How an antibody meets a small DUF1508 domain

A single tryptophan gives this site its character. It sits on a strand of the target, with a lysine close behind it in a loop, so a binder meets a broad aromatic surface beside positive charge. The target is a DUF1508 domain-containing protein from Candidatus Yanofskybacteria, and the binder is an antibody Fv made of two chains, VH and VL. No structure or outcome here is measured: a computer models each interface, and the effect on binding is predicted from that model. Residues are numbered sequentially along each chain.

Target: MKKILNVKTKYGSFNCIFESEKDIGGYSVEAKNVQGAVSWGKNINEAKRMIVEAVEGAIEAKAIFRIQ

Starting design: VH: QVQLPESGPRLVKPSETLSLTCSVSGESISRGRYAWTWIRQHPGKGLEWIGNIFRGGYTSYSPSLKTRLTISIDTSKNQFYLRLNSATAADTAVYYCARGLLGDEDVPGYMNALGVWGQGTTVTVSS VL: DIVMTQSPLSLPVTPGEPASISCRSSQSLLDDDGTTLLDWYLQKPGQSPQLLIYLASNRFSGVPDRFSGSGSGTYFTLKISRVEAEDVGVYYCMQSFQSPDTFGQGTKVEIK

Co-folded model of the target and the binder:
């Protein structure tokens, strides 16, 4: 079952898709409309914490390339 | 039926690396949805979570130990490992390995329910 | 880090009487799937810890039904309806909601 939650970051809020992993357990997560922002967590709370980091990292990486 | 004996040196000198092995018997470490976990207990104190490794390759470490800590897995030997660099007397403890069960959509939130424990091994860090 | 606070830290009991141990977390342990990520363990003298209760209220396989857990949010209780001699040891609550996973200080239950 997929679960969509709105996740707050320092760059705004993003809808994220959480899906339980049947083979390894825990939850995979990806942020809608943020290319490359994916992660995994042992429960939903940890997956939220991980996707915040991935979203902020993806946005900051794009900002670094623009400065170059 | 599942057993998790810990093994490794019982005496470690300060600044050396504390290395322990958890040997998994009665099941394959490459199957299931488990968190392979290290816990320690200092003399006369309570339990402290060190970290774990998941079958998917993800790790989670206690922040206080993270800079010195490596947890790894060898599926061909059915073992997982604790490596703690730069040992000090504060690392003296009984070390346990344990198996936590990860949830899914049918049984969500089974995380770190540590249903299987090793017998524990005492490690002393002393000159 | 989530701080887990147990009370009492020492609990002398008389066999046959009920016992109750509380555990308080510094923040809610309720995950978004509706589960409460709080477990209870018993460490008998000279033994490894053993799981008693998972997800606040579920007895683990083989655990006698005199043990029960309750609570939600930030306050949790483990009850023993009729204490037996084999129930002595140190009881720990543990949260797995947020890394690092953390234990309470332990409650030592002993026969007075």
């Amino acid at each position: 079952m997929k679960k969509i939650l709105n996740v707050k970051t320092k760059y705004g809020s993003f809808n994220c898709i959480f899906e339980s992993e049947k083979d390894i357990g825990g939850y995979s997560v990806e942020a809608k409309n943020v290319q490359g922002a994916v992660s995994w967590g042992k429960n939903i709370n940890e997956a939220k914490r991980m996707i915040v980091e991935a979203v902020e990292g993806a946005i900051e990486a794009k900002a670094i390339f623009r400065i170059q | 039926q599942v057993q998790l004996p810990e093994s490794g040196p019982r005496l470690v000198k300060p600044s050396e690396t504390l290395s322990l092995t958890c040997s998994v018997s009665g099941e394959s470490i490459s199957r299931g949805r488990y968190a392979w976990t290290w816990i320690r207990q200092h003399p006369g104190k309570g339990l402290e979570w060190i970290g774990n490794i998941f079958r998917g390759g993800y790790t989670s470490y206690s922040p206080s130990l993270k800079t010195r800590l490596t947890i790894s897995i060898d599926t061909s030997k059915n073992q997982f490992y604790l490596r703690l660099n730069s040992a000090t007397a504060a690392d003296t403890a009984v070390y346990y390995c344990a198996r936590g069960l990860l949830g899914d959509e049918d049984v969500p939130g089974y995380m770190n329910a540590l249903g299987v424990w090793g017998q524990g091994t005492t490690v002393t860090v002393s000159s | 880090d989530i701080v887990m606070t147990q009370s009492p830290l020492s609990l002398p009991v008389t066999p046959g009487e009920p016992a109750s141990i509380s555990c308080r977390s510094s923040q809610s342990l309720l995950d978004d799937d509706g589960t409460t990520l709080l477990d209870w363990y018993l460490q008998k003298p000279g033994q490894s810890p053993q799981l008693l209760i998972y997800l606040a209220s579920n007895r683990f396989s083989g655990v006698p039904d005199r043990f029960s857990g309750s609570g939600s949010g930030t306050y949790f209780t483990l009850k023993i309806s009729r204490v037996e001699a084999e129930d002595v040891g140190v009881y720990y609550c543990m949260q797995s909601f947020q890394s690092p996973d953390t234990f309470g200080q332990g409650t030592k239950v002993e026969i007075k």

In the starting model, VH Phe54 and Tyr58 pack against the target's Trp40, VH Arg33 lies along Lys22 to Gly25, and three VL aspartates, 31 to 33, face Tyr27, Ile44, Asn45 and Lys48. Each mutant below is made from the best design so far. Try to answer before reading on.

Does the mutant with tyrosine in place of VH Ser60 (CDR-H2) and phenylalanine in place of VH Leu102 (CDR-H3) weaken or strengthen the association of the binder with the target?
Prediction: Strengthens it. It becomes the best design so far, and both mutations carry forward. Ser60 has no lasting contact with the target, whereas Tyr60 packs on Lys42 and Glu46 and its side chain hydrogen-bonds to the backbone of Lys42. Leu102 packs on Gly25 and Trp40; Phe102 also reaches Gly26 and Lys42. The larger side chains probably cover more of the target, though the two effects can't be separated.

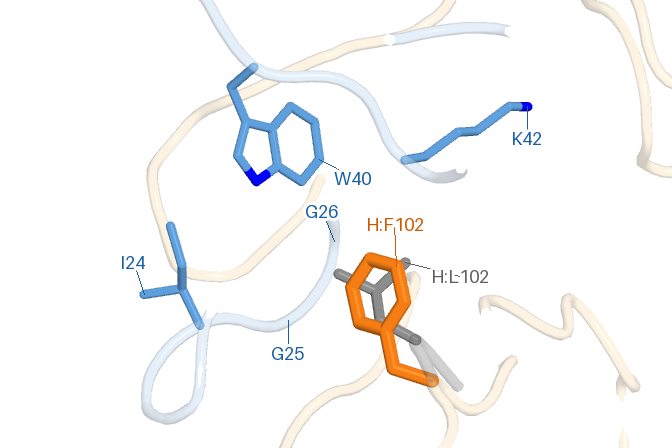
VH phenylalanine (orange) in place of Leu102 (gray), with target residues Ile24, Gly25, Gly26, Trp40 and Lys42 in blue. Here and below, any dashes link polar atoms that lie close in one sampled model; the text follows the consensus of the predictions, so the two can differ.

Would you keep the mutant with serine in place of VH Ala35 (CDR-H1) and threonine in place of VL Ser96 (CDR-L3), or drop it?
Prediction: Keep it; binding improves, and both mutations carry forward. The contacts offer little explanation. Neither Ala35 nor Ser35 holds on to the target, and residue 96 makes the same backbone hydrogen bond to Asn43 before and after. Elsewhere, VH Met111 gains packing on Gly25 and Lys42, while VH Tyr110 loses its packing on Lys42.

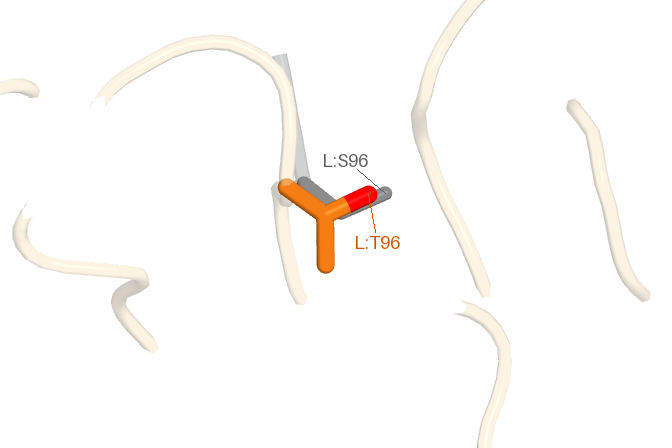
VL threonine in place of Ser96, with no target residue close enough to be drawn.

Would the mutant with tyrosine in place of VH Phe54 and arginine in place of VH Tyr58, both in CDR-H2, bind the target weaker than the best design so far, or stronger?
Prediction: Weaker, most likely, and by a wide margin. The best design so far stands. Tyr54 keeps the packing of Phe54 on Trp40 and Lys42. Tyr58 packs on Ile24 and Trp40, but Arg58 keeps only Trp40. A charged side chain is probably a poor substitute beside greasy Ile24, though the pair doesn't isolate that mutation.

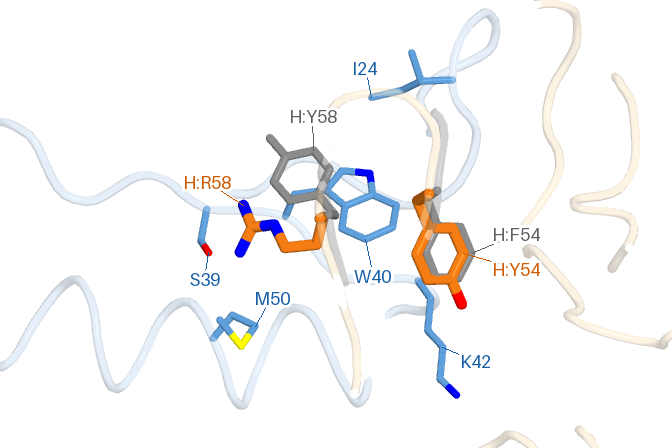
VH arginine in place of Tyr58 and tyrosine in place of Phe54, with target residues Ile24, Ser39, Trp40, Lys42 and Met50.

Does the mutant with lysine in place of VH Arg55 (CDR-H2) and tyrosine in place of VL Asp101 (CDR-L3) weaken or strengthen the association?
Prediction: Weakens it, severely, so neither mutation is kept. Arg55 forms a salt bridge with the target's Asp23 and hydrogen-bonds to its backbone, while Asp101 forms a salt bridge with Lys42. The model finds no dependable placement for the mutant. Tyrosine has no negative charge to offer Lys42, which may be part of the cost; lysine does keep the positive charge at 55.

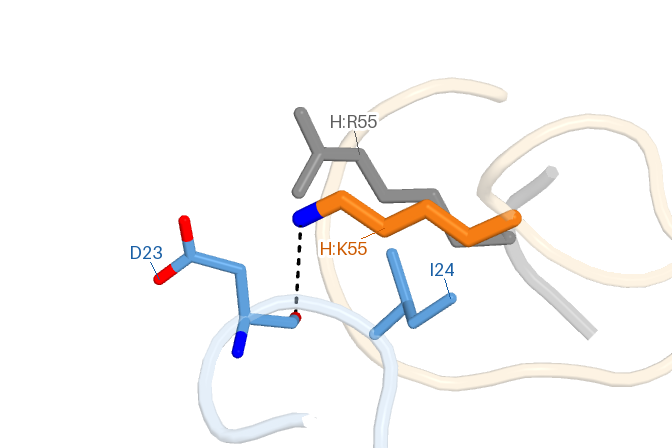
VH lysine in place of Arg55, with target residues Asp23 and Ile24.

Would you keep the mutant with leucine in place of VH Arg33 (CDR-H1) and tryptophan in place of VH Tyr60 (CDR-H2), or drop it?
Prediction: Drop it; binding suffers badly. Arg33 hydrogen-bonds through its side chain to the backbone of Lys22 and packs from there to Gly25. Tyr60 packs on Trp40, Lys42 and Glu46 and hydrogen-bonds to the backbone of Lys42. No trustworthy arrangement emerges for the replacements. Leucine's side chain cannot hydrogen-bond, a likely handicap at 33.

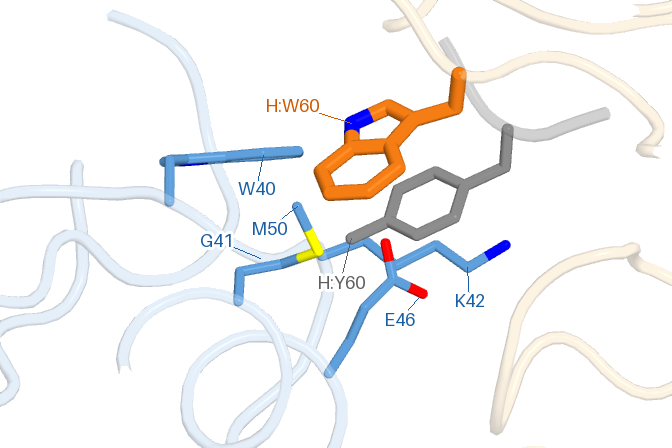
VH tryptophan in place of Tyr60, with target residues Trp40, Gly41, Lys42, Glu46 and Met50.

Would the mutant with leucine in place of VH Phe54 (CDR-H2) and glutamate in place of VL Asp31 (CDR-L1) bind weaker than the best design so far, or stronger?
Prediction: Weaker, most likely, by a large step. Phe54 packs on Trp40 and Lys42; Asp31 packs on Asn43 and Ile44, and its side chain hydrogen-bonds to the backbone of Ile44 and Asn45. The mutant's own contacts can't be read with any assurance. Glutamate keeps the charge but is longer, so it may not fit the space aspartate fills.

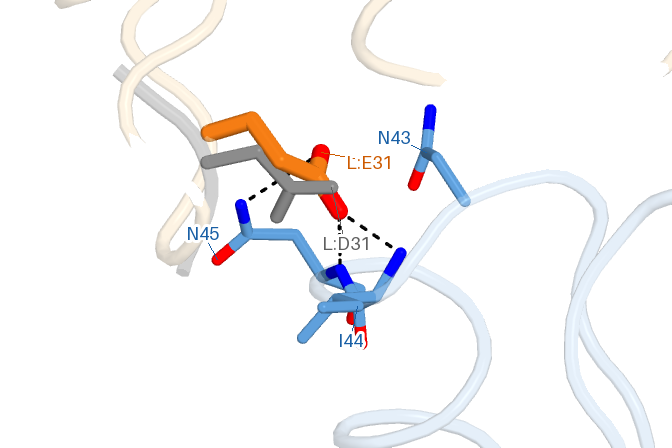
VL glutamate in place of Asp31, with target residues Asn43, Ile44 and Asn45.

Does the mutant with aspartate in place of VH Phe102 and glutamine in place of VH Tyr110, both in CDR-H3, weaken or strengthen the association?
Prediction: Strengthens it. This is now the best design so far, and both mutations carry forward. By this stage neither Phe102 nor Tyr110 has a lasting contact with the target, and neither do their replacements. With no contact to lose, the polar side chains probably cost little, but that doesn't explain the gain. Elsewhere, VL Asp33 gains packing on Tyr27 and VH Arg33 loses packing on Lys22.

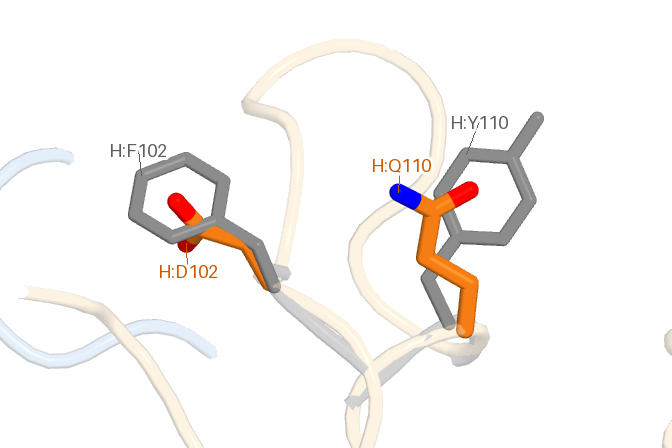
VH aspartate in place of Phe102 and glutamine in place of Tyr110, with no target residue close enough to be drawn.

Would you keep the mutant with threonine in place of VH Tyr60 (CDR-H2) and phenylalanine in place of VL Asp33 (CDR-L1), or drop it?
Prediction: Drop it; binding suffers greatly. Thr60 keeps only the packing on Lys42. Phe33 touches more of the target than Asp33 does, adding Met1, Lys2, Lys3 and Phe18 to Tyr27 and Ile44, but gives up the hydrogen bond to Tyr27. VL Asp31 also loses its hydrogen bonds to the backbone of Ile44 and Asn45. Extra greasy contact probably doesn't repay the lost polar ones.

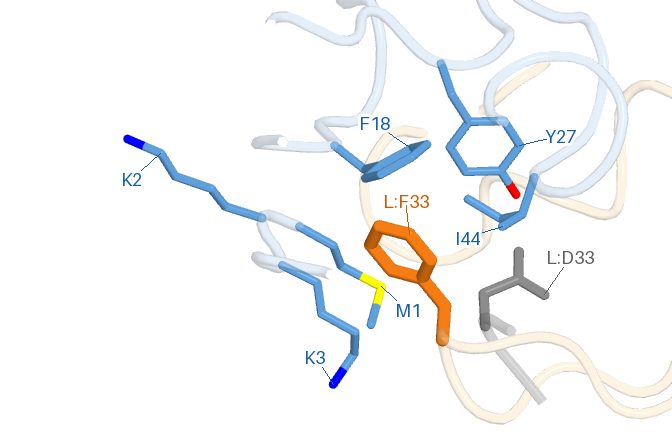
VL phenylalanine in place of Asp33, with target residues Met1, Lys2, Lys3, Phe18, Tyr27 and Ile44.

Would the mutant with tryptophan in place of VH Arg33 (CDR-H1) and leucine in place of VH Phe54 (CDR-H2) bind weaker than the best design so far, or stronger?
Prediction: Weaker, most likely, and far so. Arg33 hydrogen-bonds to the backbone of Lys22 and packs on Asp23, Ile24 and Gly25, while Phe54 packs on Trp40 and Lys42. The mutant's interface is too uncertain to interpret. Like leucine before it, tryptophan lacks arginine's positive charge, a plausible loss next to Asp23.

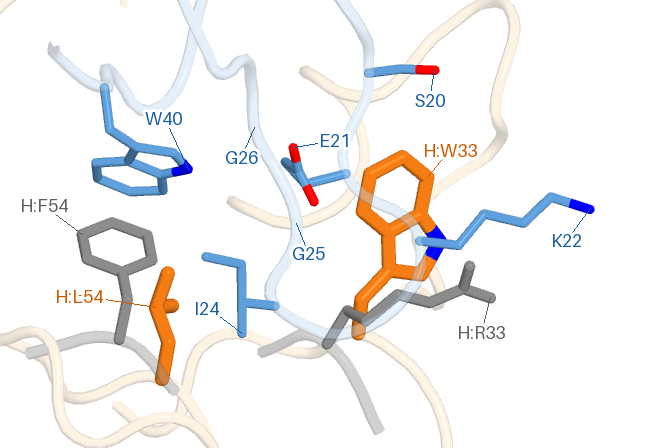
VH tryptophan in place of Arg33 and leucine in place of Phe54, with target residues Ser20, Glu21, Lys22, Ile24, Gly25, Gly26 and Trp40.

Does the mutant with glutamine in place of VH Tyr60 (CDR-H2) and tyrosine in place of VL Gln98 (CDR-L3) weaken or strengthen the association?
Prediction: Weakens it, by a wide margin. Tyr60 packs on Trp40, Lys42 and Glu46 and hydrogen-bonds to the backbone of Lys42; Gln98 packs on Arg49. The model settles on no reliable position for either replacement. Glutamine is polar but has no aromatic ring, so it probably can't do both of tyrosine's jobs.

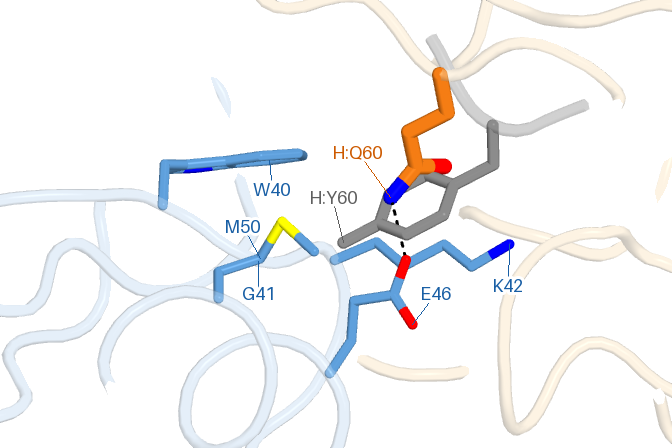
VH glutamine in place of Tyr60, with target residues Trp40, Gly41, Lys42, Glu46 and Met50.

Would you keep the mutant with threonine in place of VL Asp32 and serine in place of VL Asp33, both in CDR-L1, or drop it?
Prediction: Drop it; binding suffers heavily. Asp32 packs on Leu5 and Ile44 and forms a salt bridge with Lys48, while Asp33 packs on Tyr27 and Ile44 and hydrogen-bonds to Tyr27. Thr32 and Ser33 manage only glancing contact with the target. Neither carries a charge, so the attraction to Lys48 is presumably lost.

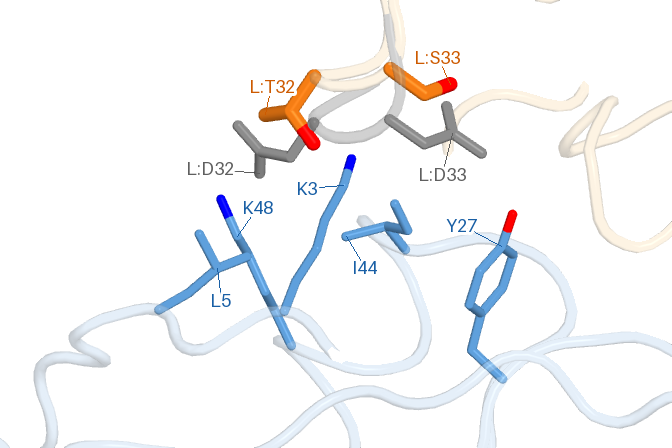
VL threonine in place of Asp32 and serine in place of Asp33, with target residues Lys3, Leu5, Tyr27, Ile44 and Lys48.

Would the mutant with arginine in place of VH Tyr58 (CDR-H2) and aspartate in place of VL Ser99 (CDR-L3) bind weaker than the best design so far, or stronger?
Prediction: Weaker, most likely, by a large margin. Tyr58 packs on Ile24 and Trp40, and the backbone of Ser99 hydrogen-bonds to Glu46 and Arg49. No convincing pose shows what replaces these contacts. Arginine at 58 has now failed with two different partners, which makes its charge beside Ile24 more suspect without proving the point.

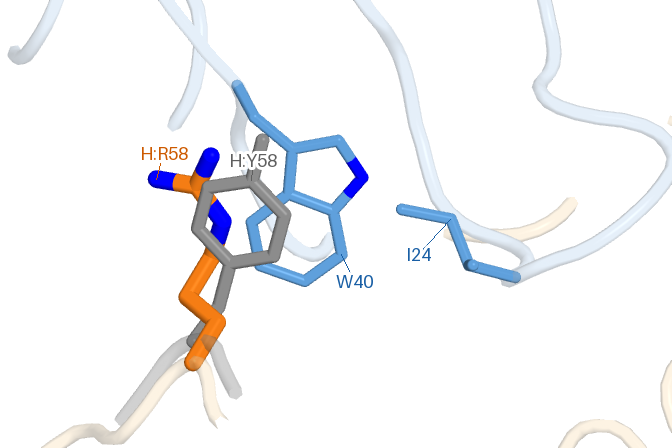
VH arginine in place of Tyr58, laid onto the earlier design's pose, with target residues Ile24 and Trp40.

Does the mutant with tryptophan in place of VH Phe54 (CDR-H2) and leucine in place of VL Phe97 (CDR-L3) weaken or strengthen the association?
Prediction: Weakens it, severely. The direct contacts don't say why: Trp54 still packs on Trp40 and Lys42, and Leu97 keeps its packing on Asn45 and its backbone hydrogen bonds to Asn43 and Asn45. Elsewhere, VH Arg33 loses packing on Ile24 and Gly25, and VH Glu105 loses a backbone hydrogen bond to Ser20.

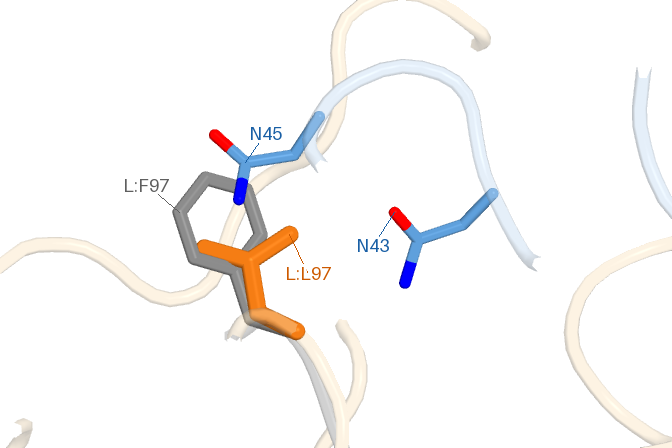
VL leucine in place of Phe97, with target residues Asn43 and Asn45.

Would you keep the mutant with isoleucine in place of VL Leu37 (CDR-L1) and leucine in place of VL Phe97 (CDR-L3), or drop it?
Prediction: Drop it; binding suffers badly. Again the altered residues keep their contacts: Ile37 packs on Asn43, and Leu97 holds Asn43 and Asn45 as Phe97 does. The losses lie elsewhere, among them the hydrogen bond from the side chain of VH Asn112 to the backbone of Lys42. The cause stays open.

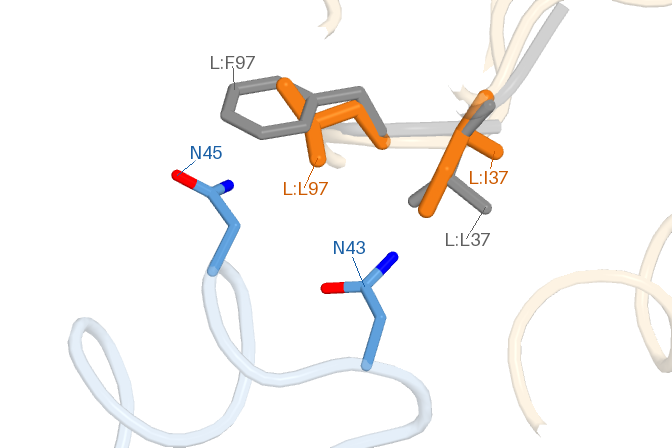
VL leucine in place of Phe97 and isoleucine in place of Leu37, with target residues Asn43 and Asn45.

Would the mutant with phenylalanine in place of VH Arg55 and serine in place of VH Tyr60, both in CDR-H2, bind weaker than the best design so far, or stronger?
Prediction: Weaker, most likely, and by a great deal. Phe55 only grazes Ile24, and Ser60 has no lasting contact at all, so the bonds to Asp23 and the packing on Trp40, Lys42 and Glu46 disappear. Phenylalanine has no charge with which to hold Asp23, a likely part of the loss.

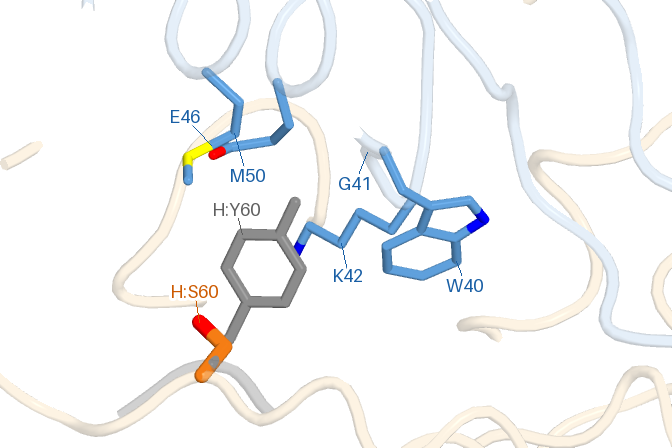
VH serine in place of Tyr60, with target residues Trp40, Gly41, Lys42, Glu46 and Met50.

The best design overall is therefore the mutant that brought in VH Asp102 and Gln110, which also carries VH Tyr60, VH Ser35 and VL Thr96. It is predicted to bind far better than the starting design, through an interface modelled with moderate confidence.

Final design: VH: QVQLPESGPRLVKPSETLSLTCSVSGESISRGRYSWTWIRQHPGKGLEWIGNIFRGGYTYYSPSLKTRLTISIDTSKNQFYLRLNSATAADTAVYYCARGLDGDEDVPGQMNALGVWGQGTTVTVSS VL: DIVMTQSPLSLPVTPGEPASISCRSSQSLLDDDGTTLLDWYLQKPGQSPQLLIYLASNRFSGVPDRFSGSGSGTYFTLKISRVEAEDVGVYYCMQTFQSPDTFGQGTKVEIK

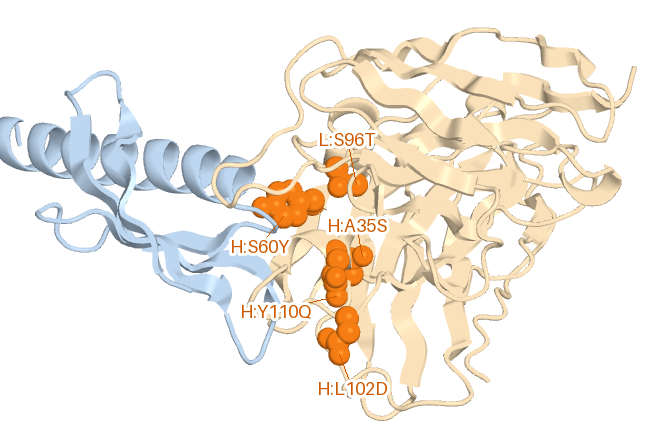
The whole final complex, target pale blue and binder pale orange, with the side chains that differ from the start as orange spheres.

What does this target want from a binder? Around Trp40 and Lys42, the predictions favor aromatic side chains in CDR-H2: phenylalanine at VH 54, and tyrosine at 58 and 60. Every replacement tried there after Tyr60 arrived falls far behind, even tryptophan at 54 or 60. Around Lys22 to Ile24, they favor arginine at VH 33 and 55, where side chains without a positive charge do badly and lysine at 55 fares no better. Facing Tyr27, Ile44, Asn45 and Lys48, they favor keeping the aspartates at VL 31, 32 and 33, and VL Asp101 suits Lys42. In CDR-L3, much of the hold on Asn43 to Arg49 comes from the backbone, yet changes at 97, 98 and 99 still appear only in losing mutants. Positions away from the target, such as VH 102 and 110 in the later models, seem freer to become polar. What to avoid is trading a charge or an aromatic ring at the contact surface for mere bulk or greasiness. All of this keeps one doubt: the mutations came in pairs, so no single one is proven to be the cause.